Side-chain substitutions in a minibinder against 6-carboxy-5,6,7,8-tetrahydropterin synthase

The target was 6-carboxy-5,6,7,8-tetrahydropterin synthase from Gemmatimonadota, possibly a single domain of the full protein.

Target sequence: MFLLNVKASYDSAHFLRNYKGKCENLHGHHYVVEAGLAFEDVGEGGMAFDFGDAKRHLRAIANELDHRNINDIPPFTELEPSAENQARWIFQQMQARLGAEGQNLVYVKVWETPNQWAQYSPKPTW

Starting binder, 64 residues: QNEEYSEYLQYYDEMIEYYREALREVLASPDPDPSRIEFYRLMIALYRRERREYEEEQRRRQQQ

Backbone model:
């Protein structure tokens, strides 16, 4: 069993809707997102999966959020743009982009700061 | 206690400098993107506000 991890970063702003949308409640973060893929064996060339392909997909998703207010980006126009909801949404996007290897995606972890993260896994890894 | 306070201030200062550097980079590019310029200036302002608010909250906690 092999676990592959790739990461990307994005810089985004958001606000908490429970403050009735006041601009002074706007927050910014330098996010780091990680995606983990699990494989039982390696393929031709001794690789379980191409890191370049995994990074490209994750980078493309991160680019959708980068240098923007996340509250302007569906589904976050209605869903709170918490690290938890970002992790789940990014997992779903990554899974779809991976096609057949989407079943190998195990987790997405979103770091709001170097000390705080939220992770989504449809099947617990703990 | 003083270590935790210093670490939070250092984090805010590092993030402010990170976005100042990002702003300098985009301004120096051959075709500066106005939306990136606006965004990095916003991020600097947001982190400066959070730093100021953190400092003010710590002063209030130290007063009797």

The site on the target comprised strand residues Asp11 to Ala13, His27 to His30, Glu112 and Thr113, and loop residues Asn25, Leu26, His67, Arg68 and Pro114. The binder faced it with two helices. All structures and binding outcomes here were predictions, with no experimental measurements behind them. Each step was made on the best design so far, called the parent, and compared with it.

Step 1 was Y18N+R49T. Binder Tyr18, in the first helix, hydrogen-bonded to target Asp11 and lay against it and His30. Binder Arg49, in the second helix, hydrogen-bonded to the backbone of target Leu26. The variant was predicted to bind far less tightly than the parent, and it could not be placed reliably on the target. Both new side chains were probably too short to reach the old partners, though either could have caused the loss.

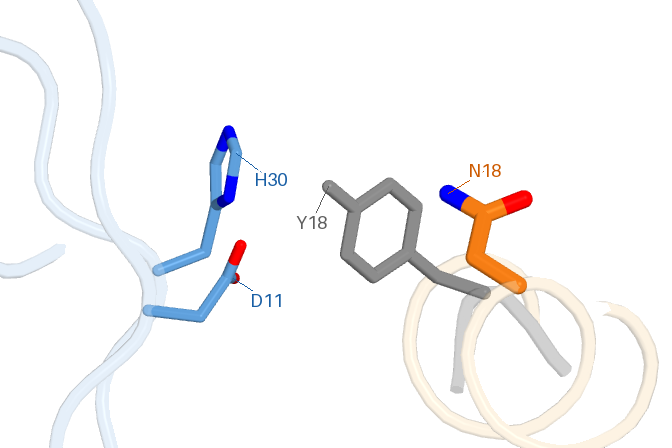
Y18N beside target Asp11 and His30, with the old side chain in gray, the new one in orange and target residues in blue. In every panel, a dashed line is a polar contact in that particular model; the text goes by what most predictions agree on, which may be fewer bonds.

Step 2 was F39Q. Binder Phe39, in the second helix, nestled among target Asp11, Ser12, His67 and Arg68. With F39Q, predicted binding weakened sharply, and no dependable binding geometry emerged. A flexible amide was presumably a poor replacement for a flat, hydrophobic ring that touched both a strand and a loop of the target.

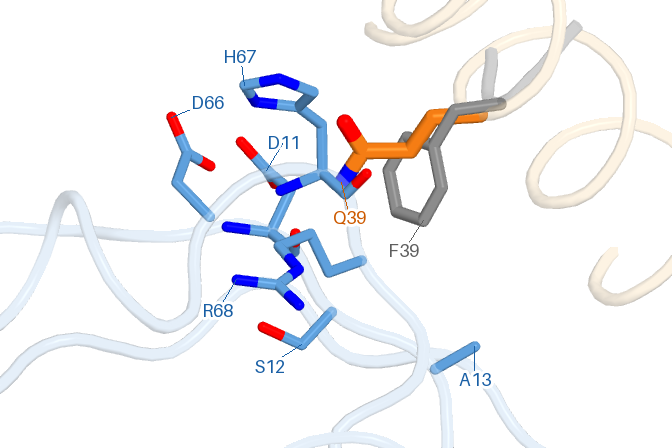
F39Q overlaid on the earlier design's pose, with target Asp11, Ser12, Ala13, Asp66, His67 and Arg68.

Step 3 was P32R. Binder Pro32 sat in the loop between the helices and had no lasting contact with the target. P32R was expected to leave the complex essentially unchanged. The arginine found no partner either, which probably explained the indifference. The starting design remained the parent.

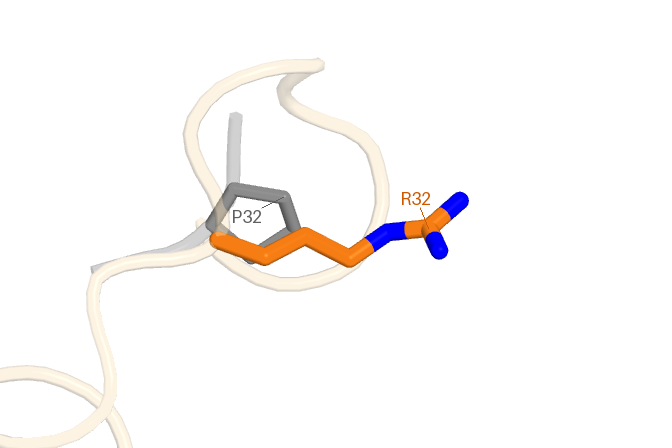
P32R, with no target residue near enough to be drawn.

Step 4 was Y19F. Binder Tyr19, in the first helix, rested against target Asp11 and hydrogen-bonded to it. Y19F was computed to be neutral for binding and was not kept. Phenylalanine still touched Asp11 but had no hydroxyl to bond with, and binder Tyr47 also lost its bond to the target Gly28 backbone. The ring seemed to matter more than the hydroxyl.

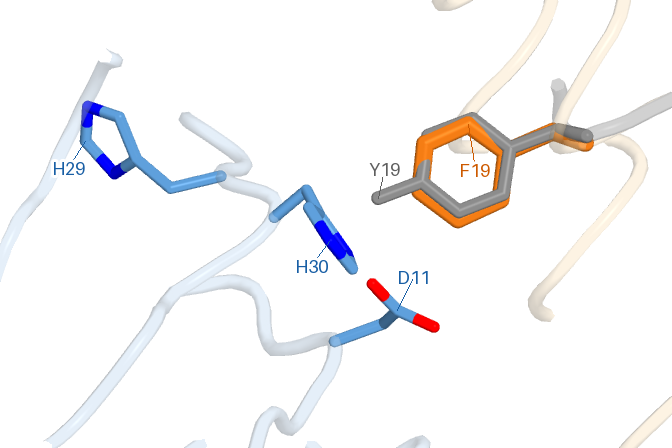
Y19F with target Asp11, His29 and His30.

Step 5 was Y47T. Binder Tyr47, in the second helix, lay over target Gly28 and hydrogen-bonded to its backbone. In terms of predicted binding, Y47T left the binder on par with the parent, which stayed in place. Threonine made no persistent target contact. Binder Tyr40 picked up contact and a hydrogen bond with target Asp11, while binder Tyr19 lost its bond there. The ring at position 47 appeared dispensable, perhaps because neighbors could compensate.

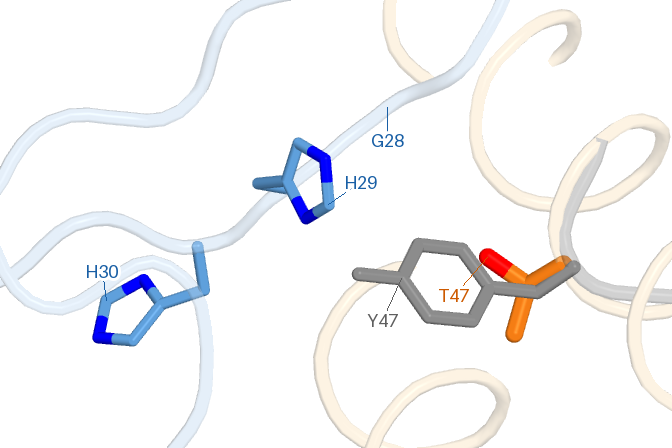
Y47T with target Gly28, His29 and His30.

Step 6 was M43H. Binder Met43, midway along the second helix, fitted against target Ser12, Gly28 and His29. M43H appeared to impair modelled binding severely, leaving the binder's position uncertain. Methionine is nonpolar and can bend to follow a surface, and a rigid, polar imidazole probably could not fill the same space.

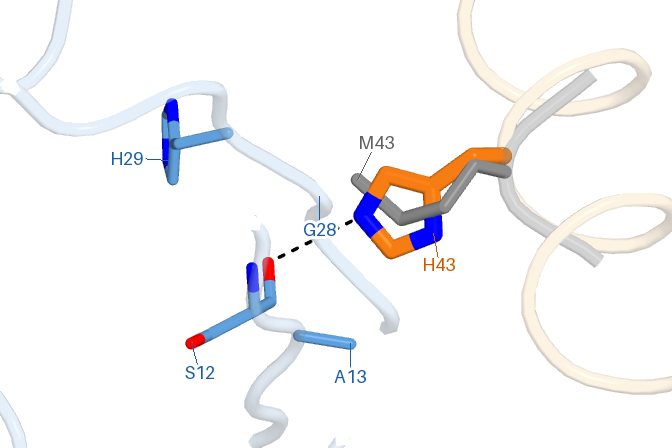
M43H with target Ser12, Ala13, Gly28 and His29.

Step 7 was S35A+F39R. Binder Ser35, in the second helix, only grazed target His67, while Phe39 occupied its place among target Asp11, Ser12, His67 and Arg68. This variant was predicted to bind much more weakly than the parent and yielded no trustworthy complex. Given step 2, losing the phenyl ring was the likelier cause, and a positive charge near target Arg68 may have added to it. S35A was not tested alone.

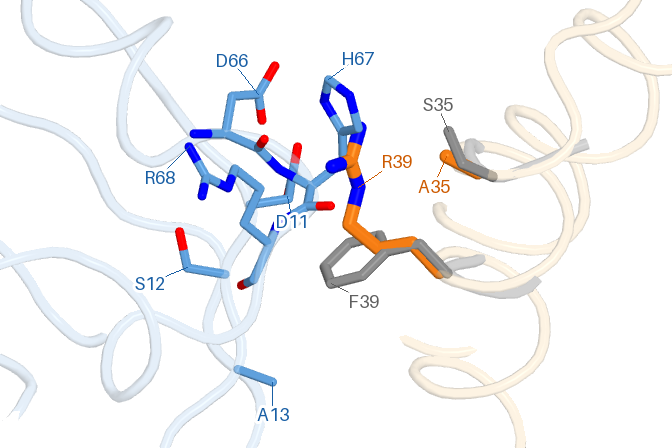
S35A+F39R overlaid on the earlier design's pose, with target Asp11, Ser12, Ala13, Asp66, His67 and Arg68.

Step 8 was M15F+E50Y. Binder Met15, in the first helix, touched target His30, and binder Glu50, in the second, hydrogen-bonded to target His27. With M15F+E50Y, computed binding weakened, and the binder's placement became unreliable. Two bulky rings in place of flexible chains may have crowded the interface, but their effects could not be separated.

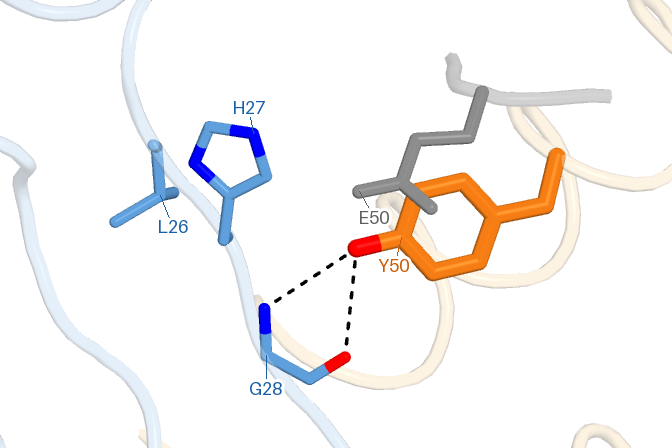
E50Y with target Leu26, His27 and Gly28.

Step 9 was Y47Q, replacing the binder tyrosine that covered target Gly28 and bonded to its backbone. Y47Q was expected to strengthen the complex, and the variant became the parent. Glutamine kept the backbone hydrogen bond without the ring. Binder Glu50 now also bonded to the Gly28 backbone, and binder Tyr40 gained contact and a hydrogen bond with target His67. Glutamine plausibly combined the reach that threonine lacked with less bulk than tyrosine, letting its neighbors settle closer.

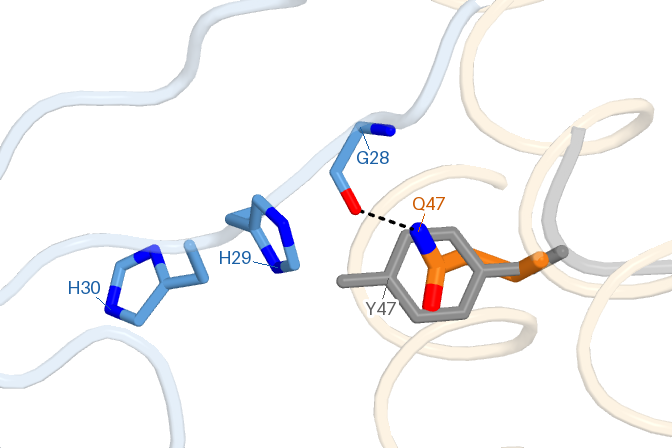
Y47Q with target Gly28, His29 and His30.

Step 10 was Y19K+R49S. In this parent, binder Tyr19 leaned on target Asp11 and hydrogen-bonded both to it and to the His30 backbone. Binder Arg49 still bonded to the target Leu26 backbone. The pair was predicted to be strongly unfavorable for binding, and no credible arrangement was found. Lysine might in principle pair with Asp11, but it lacked the ring, and serine was probably too short to reach Leu26. Either loss could have been responsible.

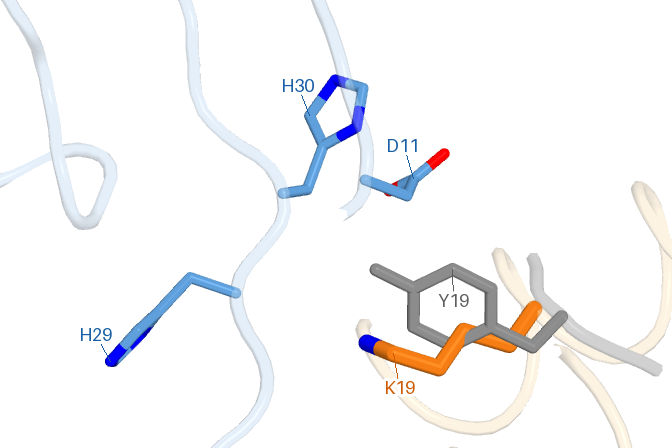
Y19K with target Asp11, His29 and His30.

Step 11 was Y19Q+E53L. Binder Tyr19 had the same contacts with target Asp11 and His30, whereas binder Glu53, in the second helix, had no regular partner on the target. In terms of predicted binding, Y19Q+E53L made the binder far inferior to the parent, with no well-defined complex. Since phenylalanine had been tolerated at position 19, losing the aromatic ring was the natural suspect, although E53L could not be excluded.

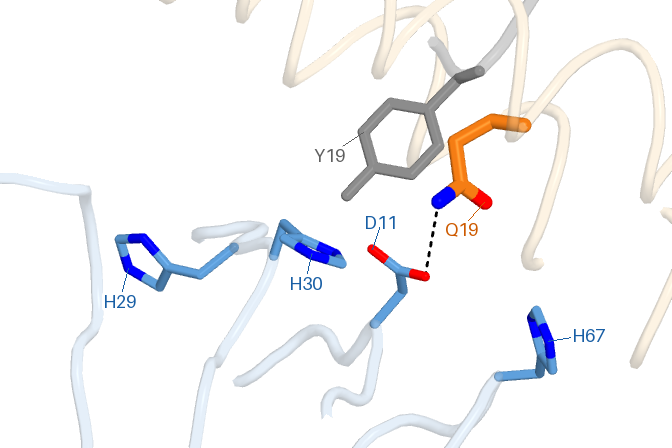
Y19Q with target Asp11, His29, His30 and His67.

Step 12 was E50D. Binder Glu50 hydrogen-bonded to the backbone of target Gly28. E50D appeared to have little effect on modelled binding and was not carried forward. The shorter aspartate merely brushed target His27, and binder Tyr40 lost its hold on target His67. The contacts did not explain why these losses cost so little.

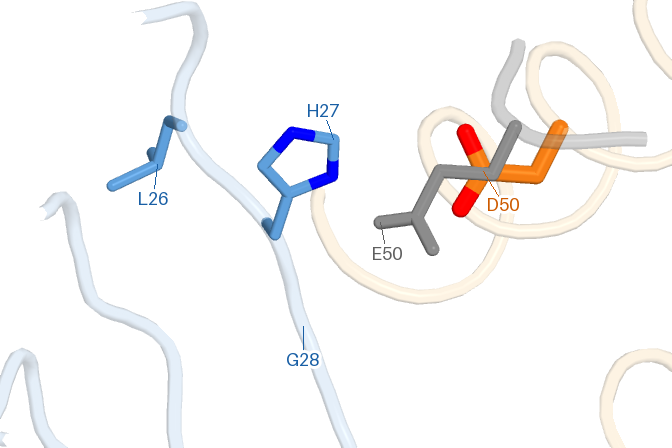
E50D with target Leu26, His27 and Gly28.

Step 13 was Y8M+A22K+R36L. In the binder's first helix, Tyr8 skimmed target Asn115 and Gln116, and Ala22 had no consistent target contact. Binder Arg36, in the second helix, lay along target His67 and hydrogen-bonded to it. The variant was predicted to bind more tightly than the parent and replaced it, with all three substitutions retained. Met8 just reached Asn115, Lys22 made no stable contact, and Leu36 stayed against His67 without the hydrogen bond. Leucine may have offered a firmer nonpolar surface and removed a positive charge near target Arg68, but no single substitution could be credited.

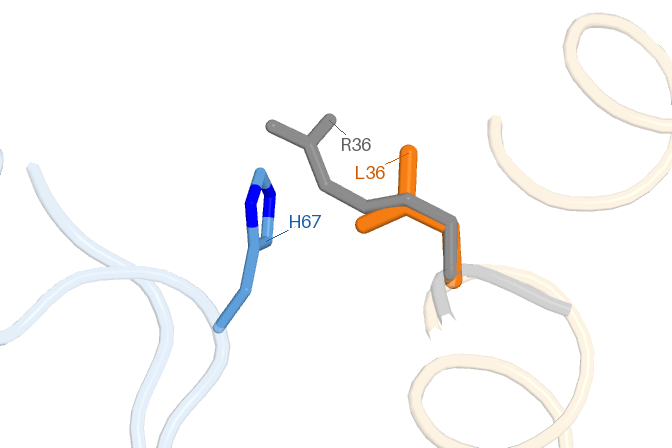
R36L with target His67.

Step 14 was Y11F+F39K+E50T. Binder Tyr11, in the first helix, rested on target Thr113 and Pro114, and Phe39 still met target Asp11, Ser12, His67 and Arg68. Binder Glu50 touched target His27 and bonded to the Gly28 backbone. With Y11F+F39K+E50T, predicted binding fell steeply, and the binder could not be positioned with confidence. As in steps 2 and 7, a polar chain had replaced Phe39, making that the likeliest cause, though the other substitutions may have contributed.

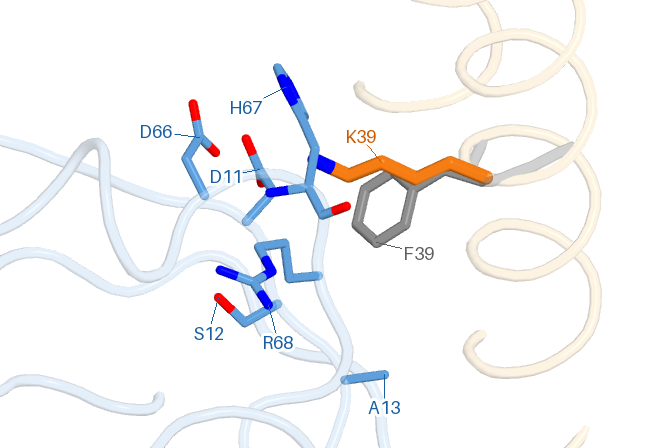
F39K overlaid on the earlier design's pose, with target Asp11, Ser12, Ala13, Asp66, His67 and Arg68.

Step 15 was E50N, replacing the binder glutamate that met target His27 and the Gly28 backbone. E50N was expected to leave the complex about as stable as before, so the parent stood. Asparagine kept the Gly28 hydrogen bond but lost the His27 contact. A negative charge was apparently not required here in this parent.

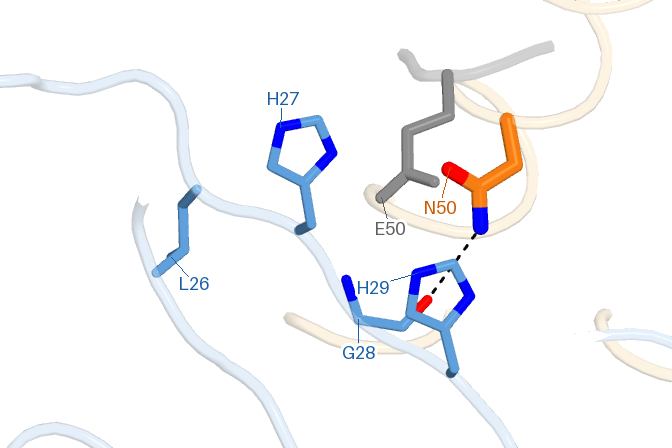
E50N with target Leu26, His27, Gly28 and His29.

Step 16 was Y19F+P30A. Binder Tyr19 touched target Asp11 and bonded to it and to the target His30 backbone. Binder Pro30, in the loop, had no sustained target contact. Y19F+P30A was computed to be favorable for binding, and the variant became the parent. Phe19 lay against Asp11 and His30, while Ala30 stayed clear of the target. Binder Tyr18 gained contact with Asp11 and a hydrogen bond to His30, and binder Tyr40 bonded to Asp11. Binder Met15 lost contact with His30, and Glu50 lost its Gly28 bond. Removing the hydroxyl may have freed Asp11 for Tyr40. However, Y19F alone had been neutral in step 4, so the gain could have depended on the intervening substitutions or on P30A.

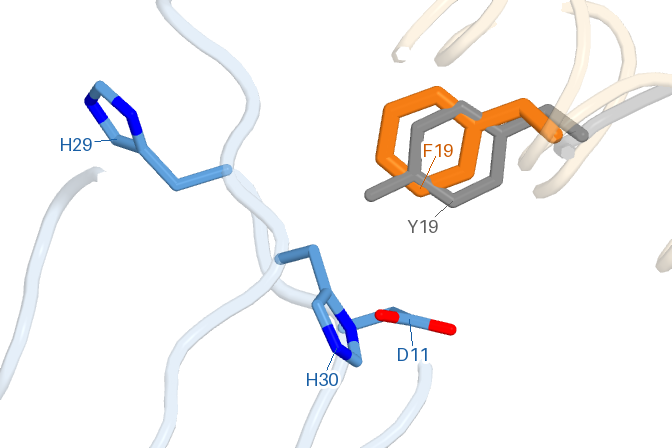
Y19F with target Asp11, His29 and His30.

Step 17 was E21R+P32R+E50N. Binder Glu21, in the first helix, and Pro32, in the loop, had no lasting target contacts, while Glu50 touched and hydrogen-bonded to target His27. In terms of predicted binding, the combination made the binder inferior to the parent. Neither arginine engaged the target, and Asn50 only grazed Gly28. Binder Met15 regained target His30, but Phe39 lost target Arg68 and Tyr40 came away from target Asp11. P32R and E50N had each been neutral in earlier parents, so the cause might have been E21R, the combined shift toward positive charge, or a greater need for Glu50 in this parent.

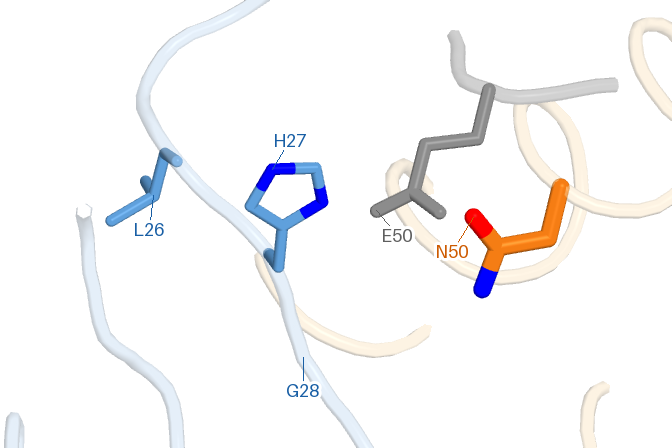
E50N with target Leu26, His27 and Gly28.

The best design overall came from step 16 and carried Y8M+Y19F+A22K+P30A+R36L+Y47Q. It was predicted to bind far better than the starting design, with a confidently modelled interface.

Final binder: QNEEYSEMLQYYDEMIEYFREKLREVLASADPDPSLIEFYRLMIALQRRERREYEEEQRRRQQQ

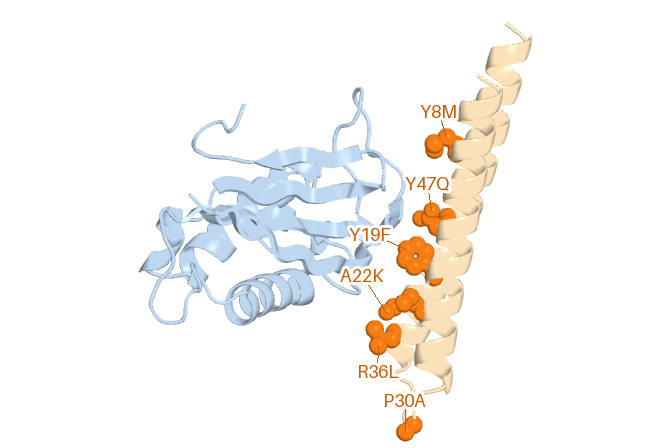
The final complex, with the target in pale blue, the binder in pale orange and side chains that differ from the start as orange spheres.

The predictions favored a hydrophobic center on the binder, with Phe39 against target Asp11, Ser12, His67 and Arg68, and Met43 against target Asp11, Ser12, Gly28 and His29. They also favored aromatic rings around target Asp11, where binder Phe19 supplied surface contact, Tyr18 hydrogen-bonded to Asp11 and His30, and Tyr40 to Asp11 and His67. Along target Leu26 to Gly28, the preferred design used long polar side chains, with Gln47 bonding to the Gly28 backbone, Arg49 to the Leu26 backbone and Glu50 to His27. Position 50 had tolerated aspartate or asparagine in earlier parents. Nonpolar contacts completed the interface, with binder Leu42 and Leu46 on target Leu26, Leu36 on His67, and Tyr11 on Thr113 and Pro114.

The clearest things to avoid, by these predictions, were polar or charged replacements for Phe39 and histidine at position 43. Removing the ring at 18 or 19, shortening Arg49, placing rings at 15 and 50, and adding arginines at 21 and 32 also accompanied weaker predicted binding, though only in combinations that left each substitution's share uncertain.